Engineer: The target is a flavodoxin from Roseobacteraceae: MTTLVTCYSLTGHTDTVENSIADRLGAKTEPIVERTARAGLLGSSVGAVNALLGRKSAIAAPLRDPSDFDLVILGTPVWAGAPAPAVNAYIDRHRDALDRVAFFCTQGKFGAAGALSRMGRRLGHPPLATLVVNEDEIEDSALDEKIEAFLSDLRDAGDRA

The starting design is a 78-residue minibinder: SDAEVEAREEEMHAKFVAMLLAFAEKFDELMEVKDTDKALAKQLRKEMKAIAKQYKKDMKEYDKYMIKQWARWQKNNQ

Computed backbone of the complex, before any changes:
Amino acid sequence: MTTLVTCYSLTGHTDTVENSIADRLGAKTEPIVERTARAGLLGSSVGAVNALLGRKSAIAAPLRDPSDFDLVILGTPVWAGAPAPAVNAYIDRHRDALDRVAFFCTQGKFGAAGALSRMGRRLGHPPLATLVVNEDEIEDSALDEKIEAFLSDLRDAGDRA
Amino acid sequence: SDAEVEAREEEMHAKFVAMLLAFAEKFDELMEVKDTDKALAKQLRKEMKAIAKQYKKDMKEYDKYMIKQWARWQKNNQ
């Protein structure tokens, strides 16, 4: 079984979780890369916020085609109870390749359930397993236990298929 | 229902947008006065903290709701 682990990460927290999963599975990784339209010169912080809120995210074509893999593990930071816009774009672009998918996310303290719900409903079916990592767990032994439980859930879901 | 979940998501998004704009407005005011009116600067920082605190409270309540709805949706769509 071939596995791709892919995520969007701005600050590196989601990347760290991605690498830990991929190392344990011997999986391939690929970042979701945003094609950012440059914000114009703005005279205020309110103007900058409005410009960012009005933009739609576009992503670069990935070097690894998710349809080439038996399992895709898709990761996102949780922003305001939602997945990153780049992850929404990834789902829209690659929906047909995401039949067998698992989700992971990184959050401060709140919002993971909302982000996972949006991802599942956008995809149209639930993932095989989910992993929620708090940012303060990333340098902690608690991360290892959560990842092992997640991988056990993935094995169990694979056995039922 | 999915419609109820979507309405709550839209409501929470509107609260996030309102929080960001209010916070940014206070930040712009703070930058105008931070070197010339220390009492006003202190009050603006306090107001910004209160804006963030209220949003965190709203997000926590929303998260409790979404934990239940996510579990229900997964069960219904297996």
């Amino acid at each position: 079984m071939t596995t791709l682990v892919t995520c969007y990460s701005l600050t590196g927290h989601t990347d760290t979780v991605e690498n830990s999963i991929a190392d344990r599975l011997g999986a391939k990784t690929e970042p979701i890369v945003e094609r950012t339209a440059r914000a114009g010169l703005l005279g205020s912080s309110v103007g900058a916020v409005n410009a960012l809120l009005g933009r739609k995210s576009a992503i670069a074509a990935p070097l690894r085609d998710p349809s080439d893999f038996d399992l895709v593990i898709l990761g996102t930071p949780v922003w305001a109870g939602a997945p990153a816009p780049a992850v929404n774009a990834y789902i829209d672009r690659h929906r047909d390749a995401l039949d067998r998918v698992a989700f992971f996310c990184t959050q401060g303290k709140f919002g993971a359930a909302g982000a996972l719900s949006r991802m599942g409903r956008r995809l149209g079916h639930p993932p095989l397993a989910t992993l929620v990592v708090n940012e303060d767990e990333i340098e902690d032994s608690a991360l290892d236990e959560k990842i092992e439980a997640f991988l056990s859930d993935l094995r169990d879901a694979g056995d039922r298929a | 229902s999915d419609a109820e979940v979507e309405a709550r998501e839209e409501e929470m998004h509107a609260k996030f947008v309102a929080m960001l704009l209010a916070f940014a407005e206070k930040f712009d005011e703070l930058m105008e006065v931070k070197d010339t009116d220390k009492a006003l600067a202190k009050q603006l920082r306090k107001e910004m903290k209160a804006i963030a605190k209220q949003y965190k409270k709203d997000m926590k309540e929303y998260d409790k709701y979404m934990i239940k709805q996510w579990a229900r949706w997964q069960k219904n769509n297996q």

Where does it sit?

Analyst: Its first helix runs past target Arg118 and Arg121, then Ala80, and on to Val49 and Ser44 through Val46. Its second covers target Phe110, the helix beginning at Ala112, and the loop around Pro126. The structures and binding effects are all predicted, not measured, and may be mistaken.

Engineer: What does Phe16→Ile do, in the binder's first helix?

Analyst: The modelled interface improves, and this variant becomes the parent sequence. Phenylalanine rests against target Ala80, while the smaller isoleucine only grazes it. The gain may arise elsewhere: binder Glu6 and Glu10 form salt bridges with target Arg121 and Arg118, and binder His13 hydrogen-bonds to the target's Ala80 backbone.

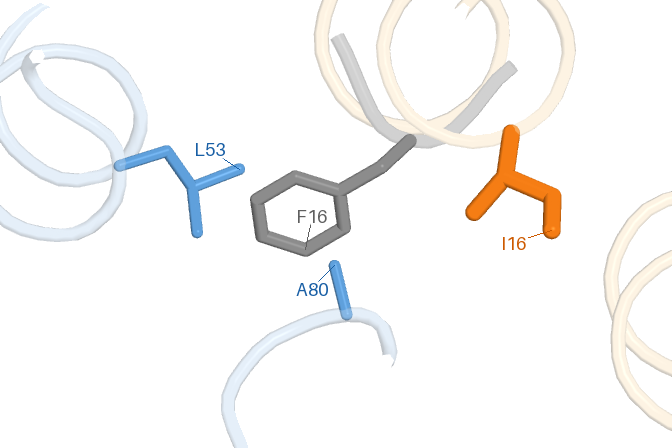
Phe16→Ile, with the old side chain gray, the new one orange, and target Leu53 and Ala80 blue. These views use one predicted model apiece and draw its polar contacts as dashes; only those that persist from model to model count as bonds in the text.

Engineer: And Ala50→Glu, in the second helix?

Analyst: It ranks about the same and is not kept. Neither side chain has a lasting contact with the target.

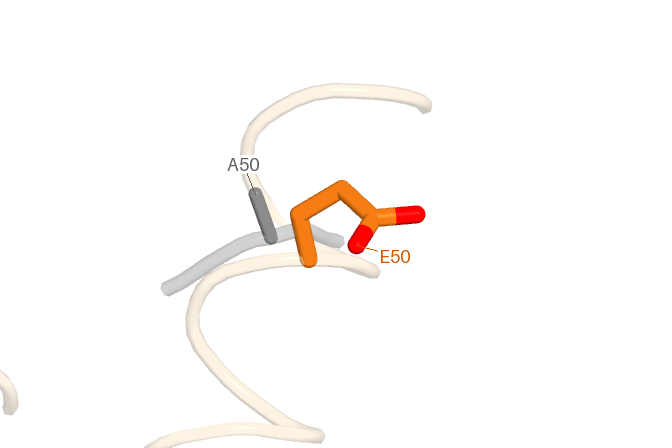
Ala50→Glu, with no target residue close enough to draw.

Engineer: What about Asp63→Glu, further along that helix?

Analyst: It is predicted to bind more weakly, so aspartate stays. Both acids hydrogen-bond to the backbone of target Gly111, but glutamate leans on Gly111 instead of Phe110, and binder Glu6 loses its salt bridge. The extra methylene probably spoils a close fit against this loop.

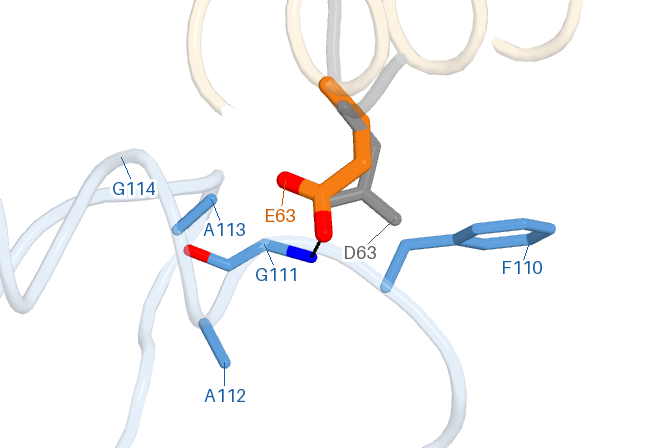
Asp63→Glu beside target Phe110 through Gly114.

Engineer: How does Glu9→Met/His13→Tyr/Lys60→Arg fare?

Analyst: The ranking hardly moves, and the parent sequence stands. Binder Met9 trades a salt bridge with target Arg121 for packing against Arg118 and Arg121. Binder Tyr13 contacts target Ala80, Ala82 and Arg118 but lacks histidine's hydrogen bonds. Arginine, like lysine, lies against target Phe110. Gains and losses may cancel.

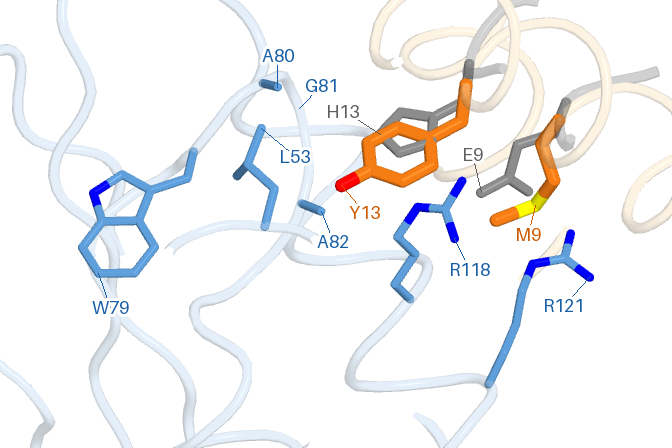
His13→Tyr and Glu9→Met near target Ala80, Ala82, Arg118 and Arg121.

Engineer: What happens with Phe27→Leu, late in the first helix?

Analyst: Predicted binding is essentially unchanged, so phenylalanine remains. Leucine settles against target Ser45, which the ring only brushes, without evident benefit.

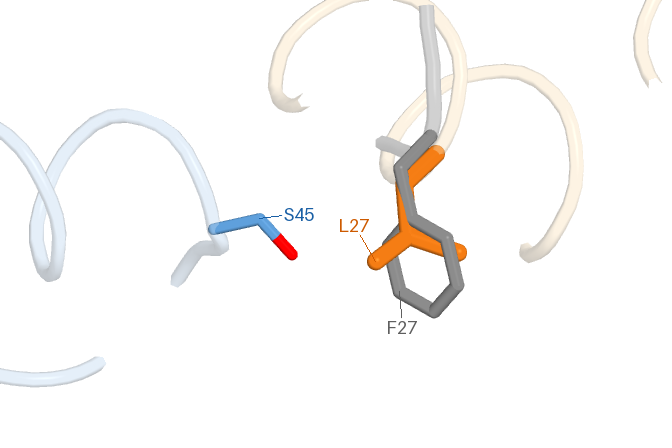
Phe27→Leu beside target Ser45.

Engineer: And Glu6→His, early in that helix?

Analyst: It ranks level with the parent sequence and is dropped. Histidine gives up the salt bridge and nearly all contact with target Arg121, suggesting that this pairing is dispensable by itself.

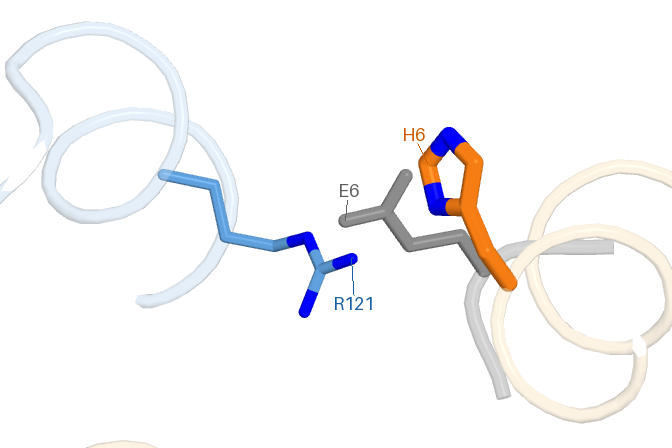
Glu6→His beside target Arg121.

Engineer: What does Glu9→Asp/Ala24→Trp/Trp70→Ile do?

Analyst: It ranks far worse and is discarded. The binder cannot be placed reliably, so only the old contacts offer clues. Aspartate shortens the acid that reaches target Arg121, tryptophan may crowd target Ser45 and Val46, and isoleucine removes a broad ring from target Leu116, Ser117 and Pro127. No single mutation can be blamed.

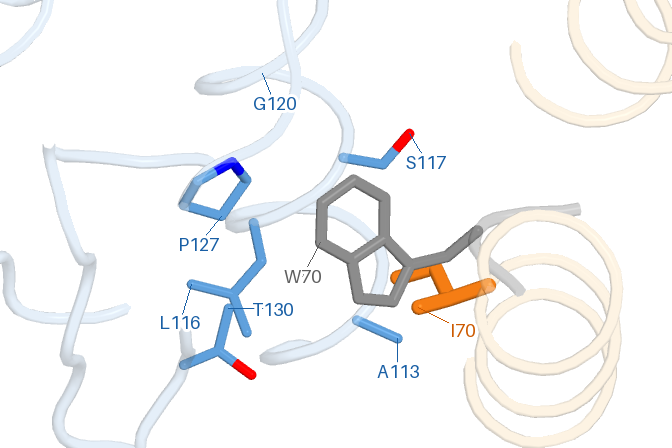
Trp70→Ile near target Leu116, Ser117 and Pro127.

Engineer: How about Glu6→Arg/Glu9→Tyr/Glu25→Phe, all in the first helix?

Analyst: The modelled interface deteriorates sharply, and none is retained. How this variant would sit is uncertain. It removes both acids paired with target Arg121, plus one skimming target Val46. Putting a positive charge near the target's arginines plausibly adds repulsion, though the three effects cannot be separated.

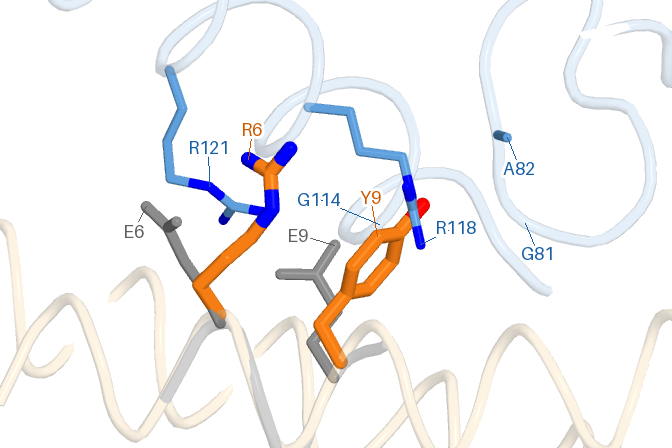
Glu9→Tyr and Glu6→Arg, laid onto the earlier design's pose, near target Arg118 and Arg121.

Engineer: And Phe27→Lys?

Analyst: The rank holds steady, as does the parent sequence. Lysine meets target Ser45 as leucine does, so this position seems to tolerate quite different chemistry.

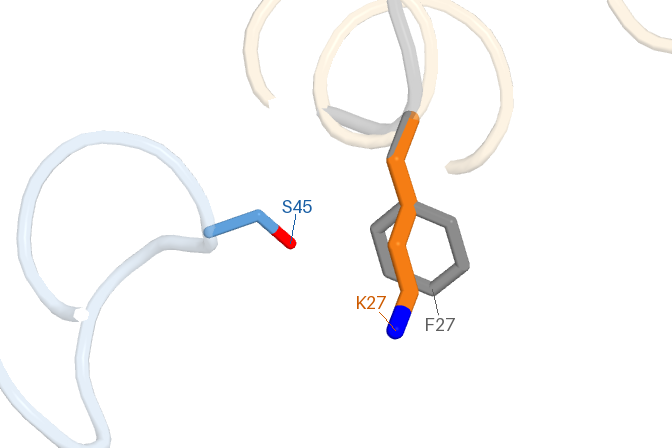
Phe27→Lys beside target Ser45.

Engineer: What comes of Ala24→Met/Glu25→Lys/Asp28→Thr?

Analyst: The modelled interaction gets weaker, so the set is rejected. Binder Asp28 hydrogen-bonds to target Ser45 and the backbones of Ser45 and Val46, as suits a carboxylate at the start of a helix. Threonine loses those bonds, lysine has no stable contact, and methionine additionally reaches target Val49. Binder His13 switches to target Leu52, while binder Glu6 and Glu10 lose their salt bridges. Losing the aspartate may let the helix shift, but the bulkier methionine could also contribute.

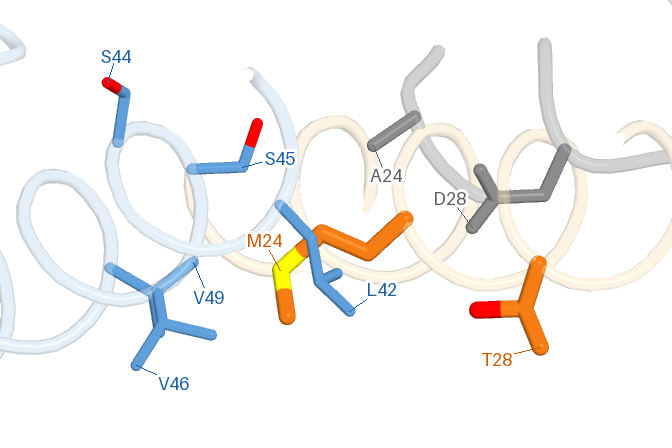
Ala24→Met and Asp28→Thr near target Ser44, Ser45, Val46 and Val49.

Engineer: What about Glu25→Val alone?

Analyst: It ranks neither higher nor lower and is set aside. Valine makes a nonpolar contact with target Val46, which glutamate scarcely reaches, but that apparently adds little.

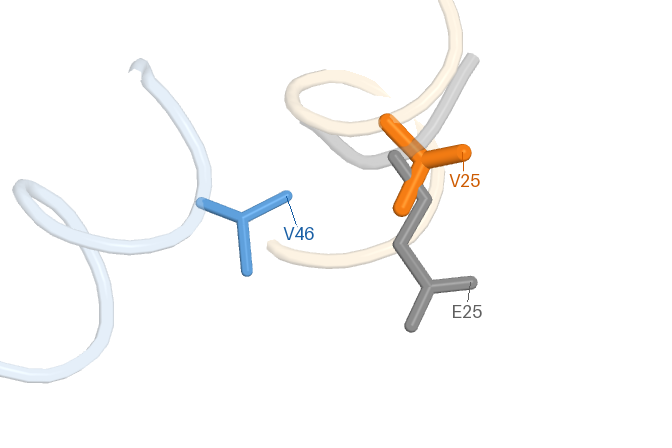
Glu25→Val beside target Val46.

Engineer: And Trp73→Asp, near the end of the second helix?

Analyst: This variant is predicted to bind far more weakly, so tryptophan stays. Its ring spans target Gly120, Arg121, His125 and Pro126. Aspartate holds none of them, despite the nearby arginine, so broad packing appears to matter more here than charge. New contacts from binder Trp70 and Asn77 do not compensate.

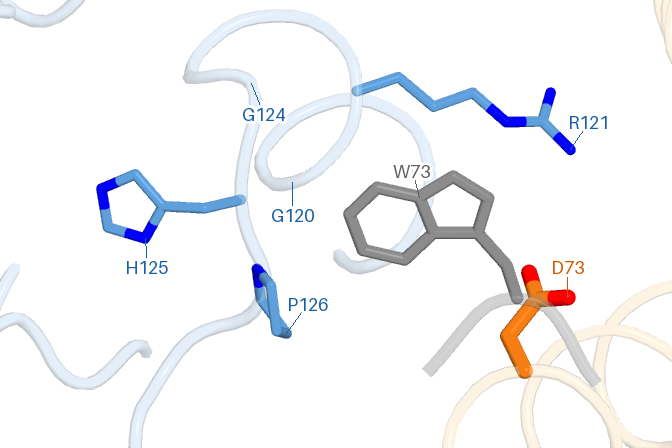
Trp73→Asp near target Gly120, Arg121, His125 and Pro126.

Engineer: How does His13→Trp compare?

Analyst: The modelled interface is about as good, and histidine is retained. Tryptophan preserves the hydrogen bond to the target's Ala80 backbone and still lies against Arg118. Added packing with target Ala82 may offset a lost hydrogen bond to Arg118.

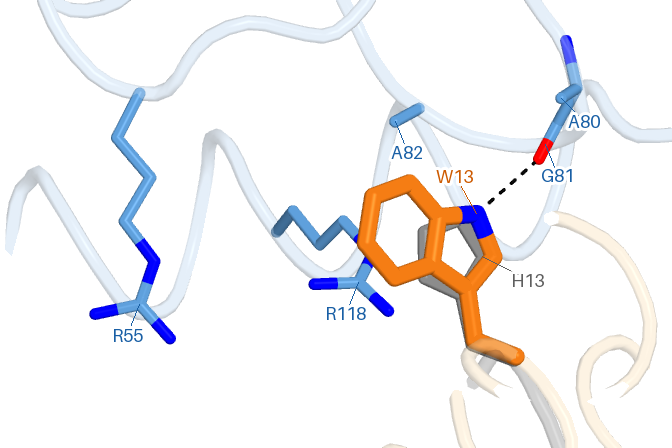
His13→Trp near target Ala80, Ala82 and Arg118.

Engineer: What does Glu9→Met/Ala22→Glu/Glu25→Arg do?

Analyst: It ranks higher and becomes the parent sequence. Binder Met9 replaces a salt bridge with packing along target Arg118 and Arg121, whose aliphatic stems can suit a flexible, nonpolar partner. Binder Arg25 makes fuller contact with target Val46, while position 22 has no steady contact before or after. The gain comes despite binder Lys56 approaching the like-charged target Lys109. Met9 also appears in an earlier neutral variant, so it cannot take sole credit.

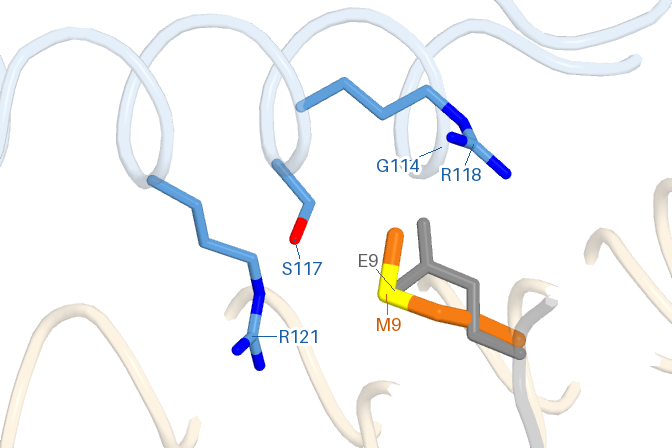
Glu9→Met near target Ser117, Arg118 and Arg121.

Engineer: And Asp2→Glu, at the binder's tip?

Analyst: No real change in rank follows, so aspartate remains. The longer acid turns a marginal contact with target Arg121 into a salt bridge, perhaps too exposed to water to add much.

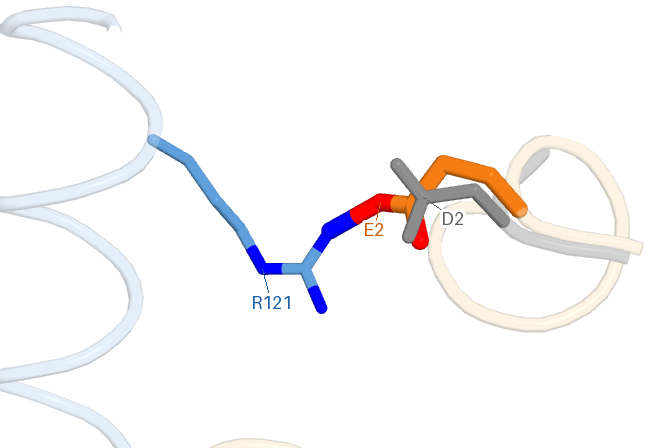
Asp2→Glu beside target Arg121.

Engineer: What about Ile16→Phe, restoring the starting residue?

Analyst: The modelled interaction gets stronger, and the mutation is kept. The ring again rests on target Ala80, and binder Met9 gains contact with target Ser117 and a backbone hydrogen bond to Arg118, though binder Tyr62 loses its bond to that arginine. Since the opposite swap ranks better in the starting design, the preference probably depends on the surrounding sequence. The contacts do not fully explain the reversal.

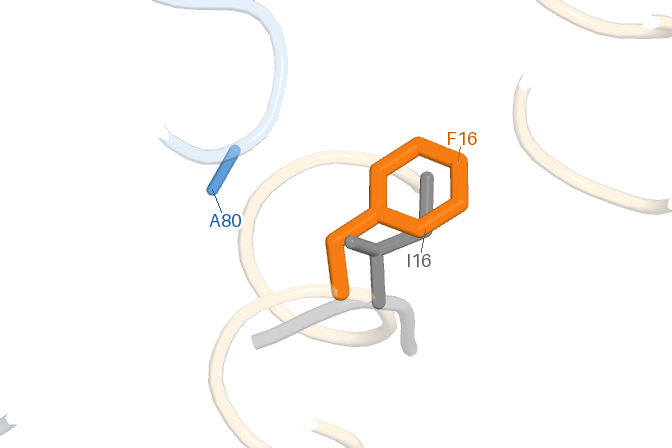
Ile16→Phe beside target Ala80.

Engineer: Which design is best overall?

Analyst: The one carrying Glu9→Met/Ala22→Glu/Glu25→Arg with Phe16 restored, which ranks far better than the start: SDAEVEARMEEMHAKFVAMLLEFARKFDELMEVKDTDKALAKQLRKEMKAIAKQYKKDMKEYDKYMIKQWARWQKNNQ

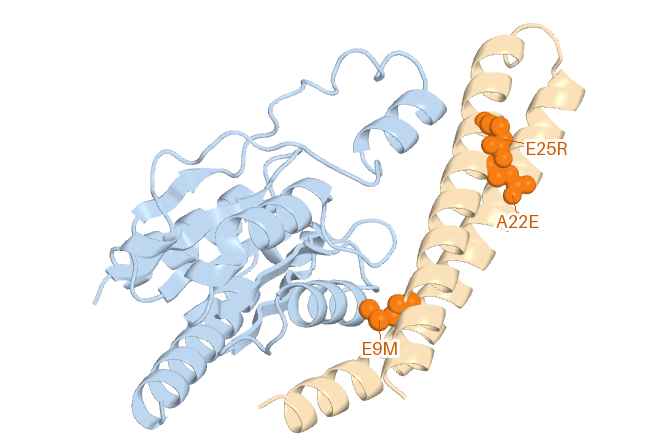
The final complex, with the target pale blue, the binder pale orange, and side chains differing from the start as orange spheres.

Engineer: So what does this target want from a binder?

Analyst: The predictions favor a broad ring at binder position 73, against target Gly120 and Pro126, and the short Asp63 at the target's Phe110–Gly111 loop. Single mutations support both. They also favor keeping binder Trp70 over target Leu116, and small Ala24 and hydrogen-bonding Asp28 beside target Ser45, though that evidence comes from combined mutations.

Around target Arg118 and Arg121, the favored binder offers acids at positions 2, 6 and 10 and methionine at 9, the last arriving together with Glu22 and Arg25. Near target Ala80, histidine or tryptophan at binder position 13 supplies a hydrogen bond, and the best hydrophobic residue at 16 depends on context.

The predictions argue against lengthening binder Asp63, replacing Trp73 with a small acid, or stripping several acids while adding positive charge near the target's arginines. Extra peripheral contacts at binder positions 2, 25 or 27 bring little alone.